User: The target is a PadR family transcriptional regulator from Chloroflexota, possibly just one domain of it.

Target sequence: MKTQTVTEQIENLSQELRRGVLPLAVLSMLGANKYGYALINDLEECGIKIDQGTLYPMLRRLEDKGLLQSSWVLEGARPRRYYQTSEEGREVLALLSTEFRSLNQLIENLLAEKPAK

Starting minibinder, 71 residues: QSIKEILKKFLSKDQIIELLMQLMKAQEEIKEEEEEGEDEEERELKEAIEALIEELEEAIDEMEAEEEEQQ

What site does the binder cover?

Model: It covers a surface rich in arginines and aromatic rings. The target's helices supply Y37, Q52, Y56 and R60, and its strands supply W72, R78, P79, R80 and R81. Binder helix 2 lays hydrophobic side chains against W72 and P79, while helix 3 offers acidic ones to the arginines.

All structures and outcomes here come from computation, with nothing measured by experiment. Each round is compared with the parent, meaning the best design so far.

User: The first round is K9E, in binder helix 1, where K9 has no lasting contact with the target. What happens?

Model: Predicted affinity is essentially unchanged, and the starting design remains the parent. E9 makes no lasting contact either, which probably explains why reversing the charge matters so little.

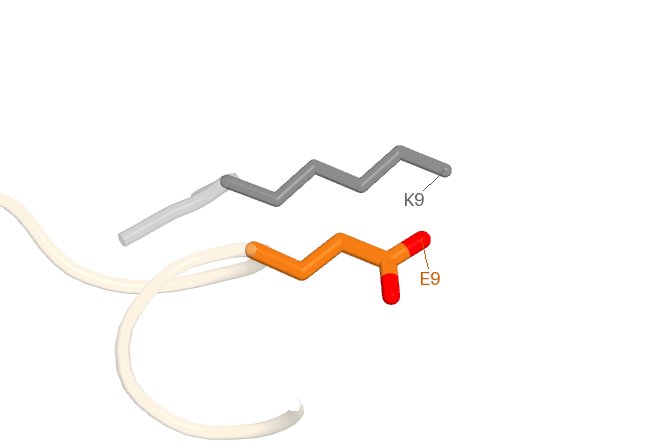
K9E is shown with the old side chain in gray and the new one in orange; target residues, blue in other close-ups, are too distant to draw. Dashes in these pictures mark polar contacts in a single prediction; the description keeps to bonds found in a majority of the models.

User: A65, in helix 3, rests against the target's Y37. What does A65R do?

Model: The calculation has no real preference, so alanine stays. R65 keeps the packing and hydrogen-bonds to Y37, and binder D61 gains a hydrogen bond to target Q52. Such bonds may gain little over those the same groups make with water.

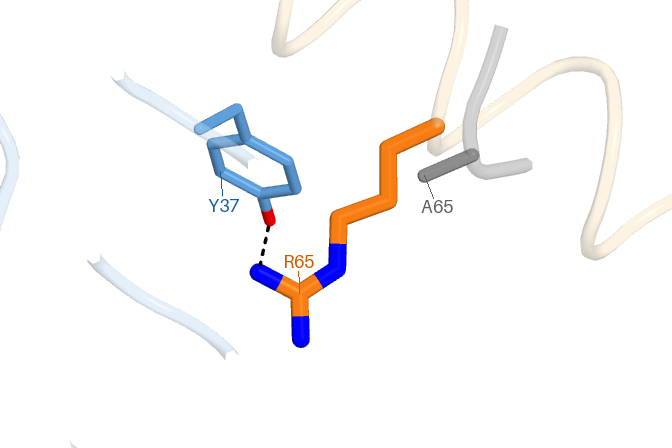
A65R is shown beside target Y37.

User: Binder E50 lies against target R60 and forms a salt bridge with R81. How does E50S fare?

Model: Predicted affinity holds about level, and the substitution is not kept. Serine still touches R60 but loses the bridge to R81, suggesting that this particular bridge is dispensable.

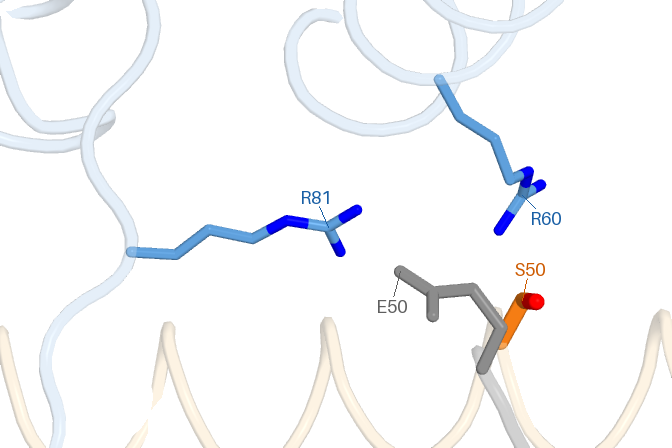
E50S is shown with target R60 and R81.

User: Next is D61H/E62K. Binder D61 contacts target Y37 and pairs with R78 and R80, while E62 only grazes Q52.

Model: The pair is predicted to destabilize the complex and is dropped. H61 retains Y37 but loses the salt bridges, and K62 has no stable partner. The binder shifts: its Q27 hydrogen-bonds to target W72 and R81, its E28 meets W72, and its E57 loses hold of W72 and R81. Removing negative charge near arginines is a plausible cause, though neither substitution can be blamed individually.

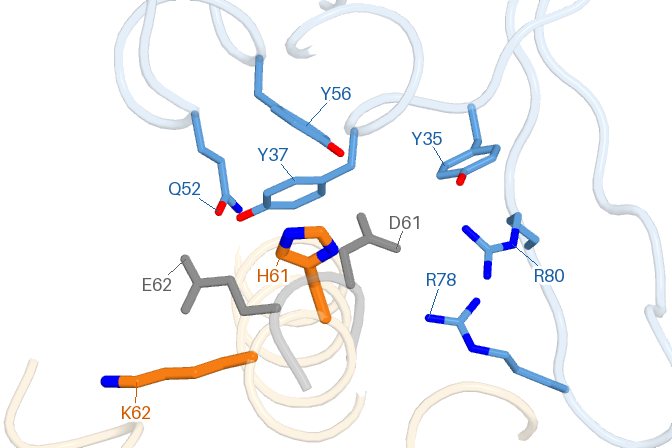
D61H/E62K is shown with target Y35, Y37, Q52, Y56, R78 and R80.

User: In helix 2, M21 nestles against the target's L74 and P79. What about M21T?

Model: It is expected to leave affinity much the same, so the parent stands. Threonine loses L74 and only brushes P79, which suggests that the methionine's packing contributes little.

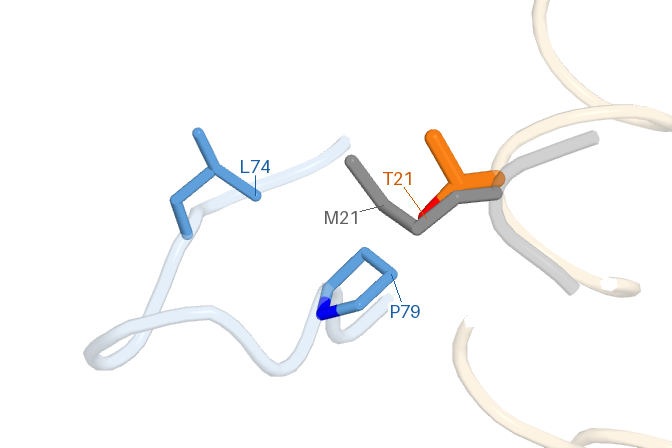
M21T is shown near target L74 and P79.

User: Back to binder E50, with its R60 contact and R81 salt bridge. What does E50Q give?

Model: Predicted affinity falls, and glutamate stays. Like serine, glutamine touches target R60 without bridging to R81, but this time binder E57 also loses its salt bridge to R81. Since serine is tolerated, that secondary loss is the likelier explanation.

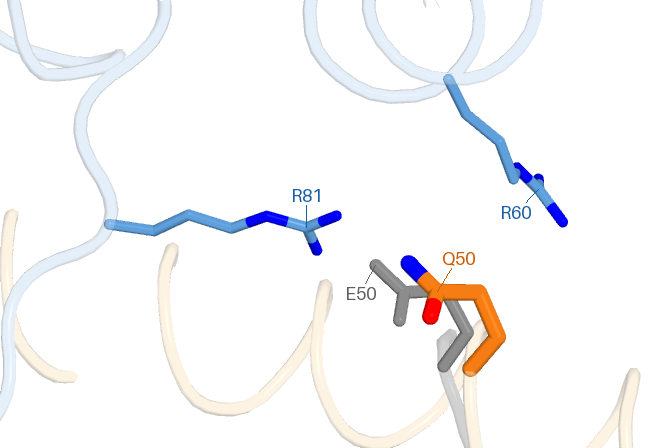
E50Q is shown with target R60 and R81.

User: Binder M24 sits against target W72 and P79. How does M24Q turn out?

Model: It is disfavored by the calculation and set aside. The binder can no longer be placed reliably, so there are no new contacts to describe. A polar amide is probably a poor partner for these rings, as covering it costs hydrogen bonds to water.

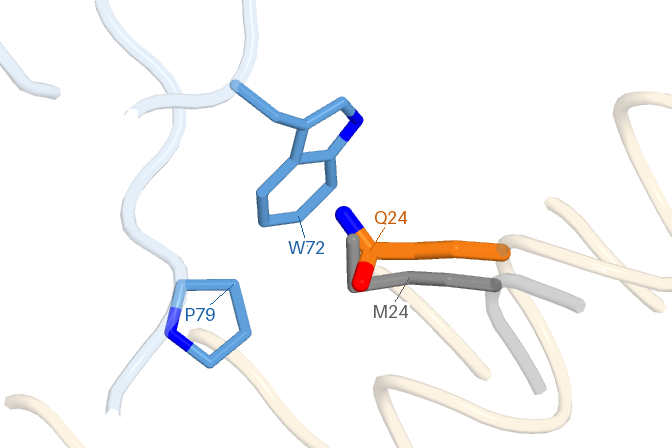
M24Q is shown with target W72 and P79.

User: I53 reaches target W72 from helix 3. What is the effect of I53N?

Model: This substitution is expected to reduce affinity, so isoleucine remains. Again, no dependable binding arrangement emerges. Asparagine is smaller and polar, and presumably cannot replace the hydrophobic cover that isoleucine gives the tryptophan.

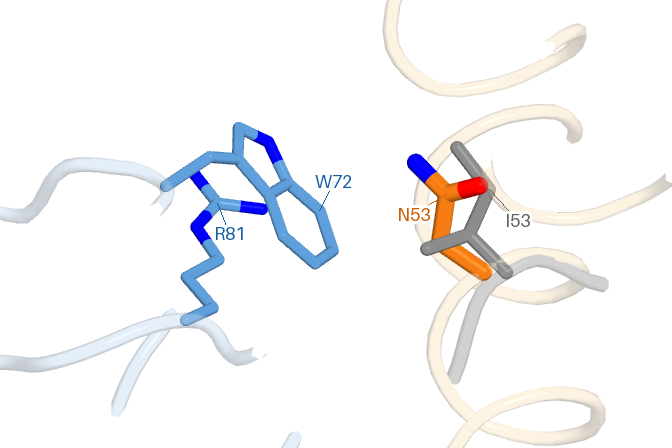
I53N is shown with target W72 and R81.

User: Binder E54 leans on target Y56 and makes a salt bridge with R60. And E54K?

Model: Predicted affinity falls sharply, and the parent is retained. The binder's placement is too uncertain to read contacts from. The likely trouble is repulsion, since lysine brings a positive charge close to R60 on an already basic surface.

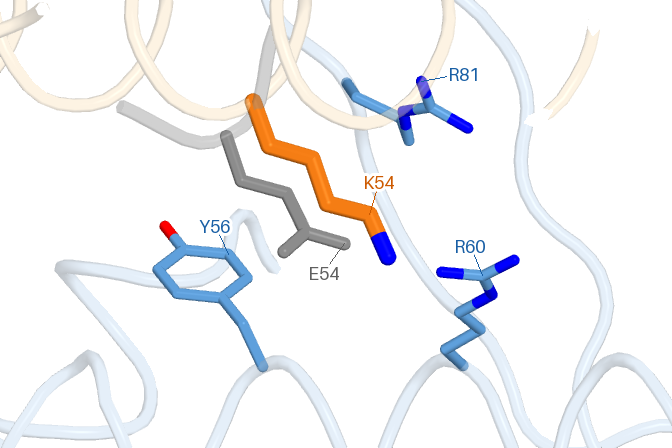
E54K is shown with target Y56, R60 and R81.

User: What if binder M21, which contacts target L74 and P79, takes the substitution M21Q?

Model: The calculation rates it about equal to the parent, which keeps methionine. Glutamine gives up L74, holds P79 and hydrogen-bonds to the backbone of target A77. The new bond may roughly offset whatever packing is lost.

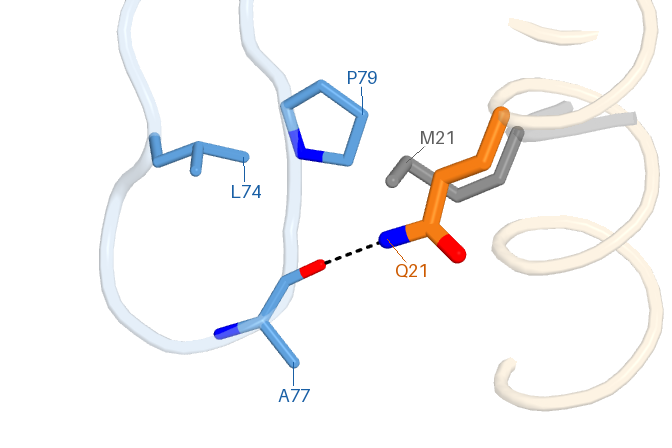
M21Q is shown with target L74, A77 and P79.

User: I60, in helix 3, lies along target R78. How does I60W compare?

Model: It is predicted to destabilize the complex and is not carried forward. W60 still meets R78, but binder L20 and E57 lose their packing against target W72, and E57 its packing against R81. Hydrogen bonds appear from binder Q27 to W72 and from E57 to the R81 backbone. The bulky ring seems to disturb the neighboring fit more than those bonds repay.

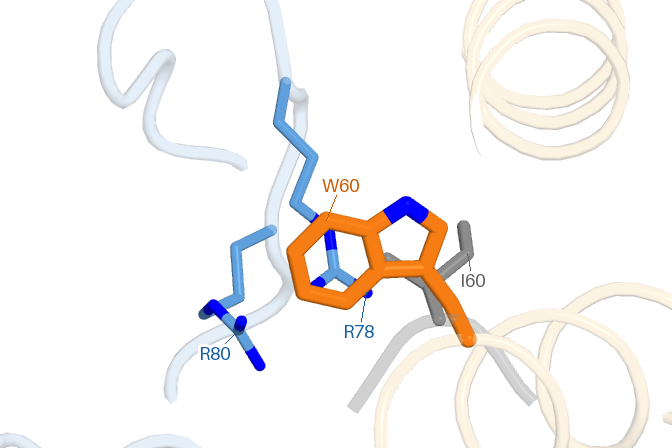
I60W is shown with target R78 and R80.

User: The next round is M24I/E58M. Binder M24 contacts target W72 and P79, and E58 contacts Q52 and Y56.

Model: Predicted affinity rises, and this design becomes the parent. I24 keeps the same partners. M58 still lies against Q52 and Y56 and adds a hydrogen bond from its backbone to Q52, while binder E54 gains packing against target R60. Isoleucine preserves the hydrophobic character that glutamine lacks at 24, and methionine may suit the Y56 ring better than glutamate does. Their separate contributions are unknown.

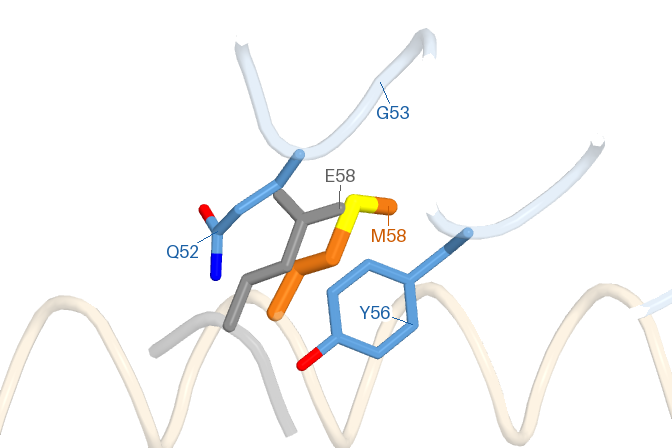
E58M is shown with target Q52, G53 and Y56.

User: Binder A51 is only just in reach of target R60. What comes of A51E?

Model: Little changes in predicted affinity, so alanine is retained. E51 does form a salt bridge with R60. That arginine already pairs with binder E54, so another acidic partner may have little to add.

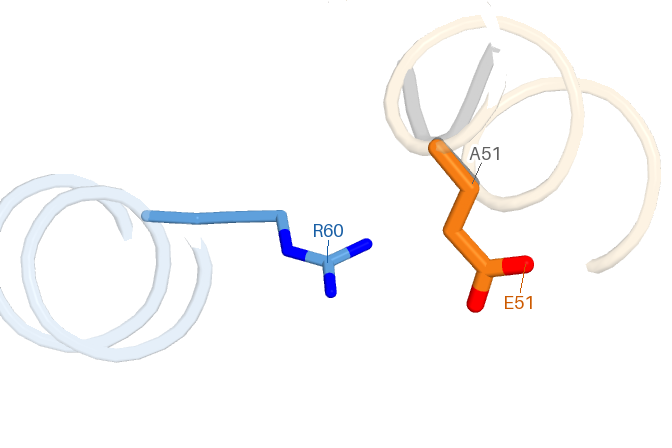
A51E is shown beside target R60.

User: L20, in helix 2, presses against target W72 and P79. What does L20F do?

Model: It is neither favored nor disfavored by the calculation, and leucine stays. F20 keeps the same partners, while contacts around it rearrange. Binder E50 gains a salt bridge to target R60, E54 moves its packing from R60 to P57, and D61 reaches Y35. Meanwhile, binder M21 loses L74 and I24 loses P79. The gains and losses appear to cancel.

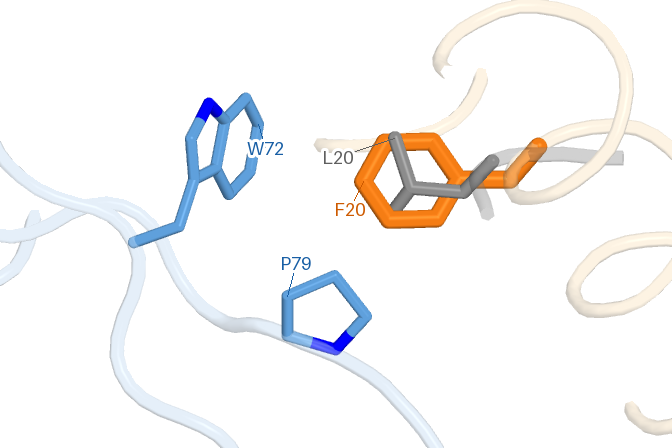
L20F is shown with target W72 and P79.

User: The parent's M21 still rests on target L74 and P79. How does M21K fare?

Model: It is expected to enhance affinity and joins M24I/E58M in the parent. K21 lies against P79 and hydrogen-bonds to the backbone of target A77, while binder E54 shifts its packing from R60 to P57. Glutamine reaches the same partners without benefit, though in an earlier parent, so these contacts alone do not explain the gain. Lysine's charged tip may make the better hydrogen bond.

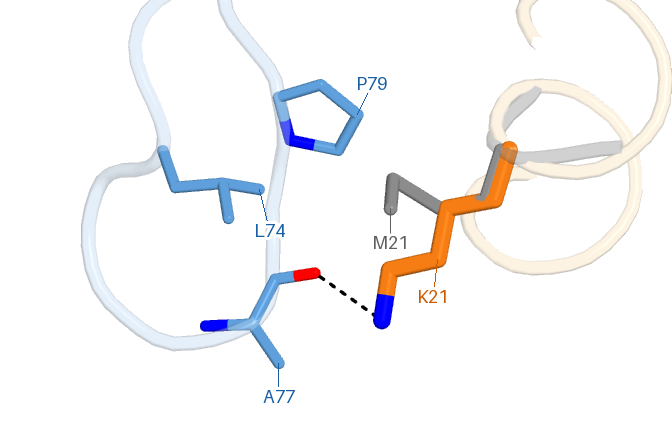
M21K is shown with target L74, A77 and P79.

User: Binder E54 now touches target Y56 and P57 and still bridges to R60. What about E54I?

Model: The substitution is predicted to stabilize the complex, giving a new parent. I54 gives up those interactions and packs against R60, which now forms a salt bridge with binder E50. Isoleucine may cover the arginine's hydrocarbon stretch while E50 satisfies its charge. This suggests that E54K suffers from its positive charge more than from the missing acid.

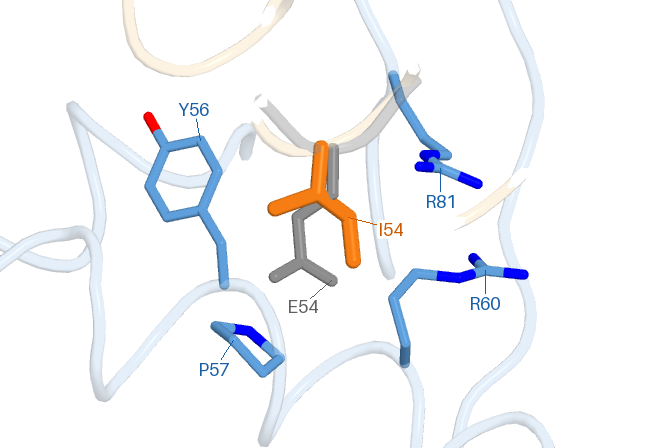
E54I is shown with target Y56, P57, R60 and R81.

User: E47, in helix 3, has no persistent partner on the target. What happens with E47D?

Model: Predicted affinity hardly moves, and the parent is unchanged. Aspartate also stays out of steady contact, so shortening this acid probably alters little at the interface.

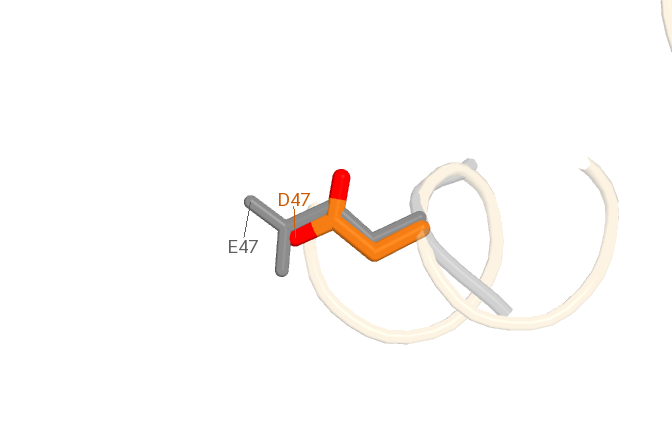
E47D is shown with no target residue near enough to draw.

User: Which design is best overall?

Model: It is the one carrying M21K/M24I/E54I/E58M. The calculation favors it over the start by a large margin, and its interface is predicted with confidence. That model also has hydrogen bonds from binder K4 to target Q52 and from binder D61 to target Y56.

Final sequence: QSIKEILKKFLSKDQIIELLKQLIKAQEEIKEEEEEGEDEEERELKEAIEALIIELEMAIDEMEAEEEEQQ

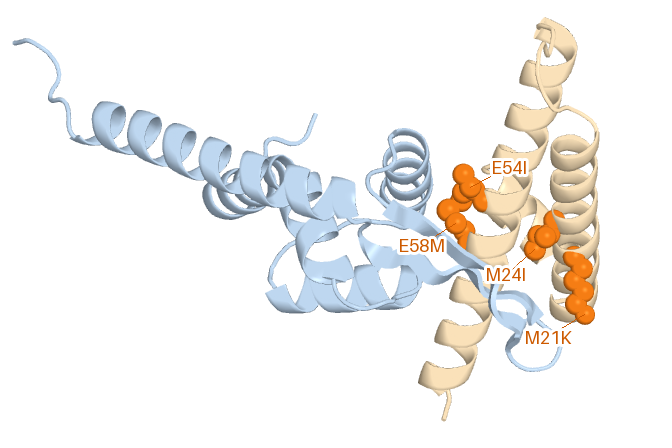
The whole final complex is shown with the target in pale blue, the binder in pale orange and the side chains that differ from the start as orange spheres.

User: What does this target want from a binder?

Model: The predictions favor hydrophobic cover for the target's W72 and P79, supplied by binder L20, I24 and I53. Phenylalanine is tolerated at 20, but polar amides at 24 or 53 are disfavored. Beside that patch, lysine is the preferred residue tried at 21, where it reaches the target's A77 backbone.

Along helix 3, the favored design mixes acids with nonpolar side chains. Binder E50 pairs with target R60 and R81, E57 with R81, and D61 and E64 with R78 and R80. Between them, binder I54 lies against R60, I60 against R78, and M58, favored together with I24, against Q52 and Y56.

The predictions argue against a positive charge at binder position 54, tryptophan at 60, the D61H/E62K pair, and changes that loosen E57 from target R81. An extra polar contact, as at binder 51 or 65, does not by itself raise predicted affinity, so judge each substitution by what happens to the surrounding contacts as well.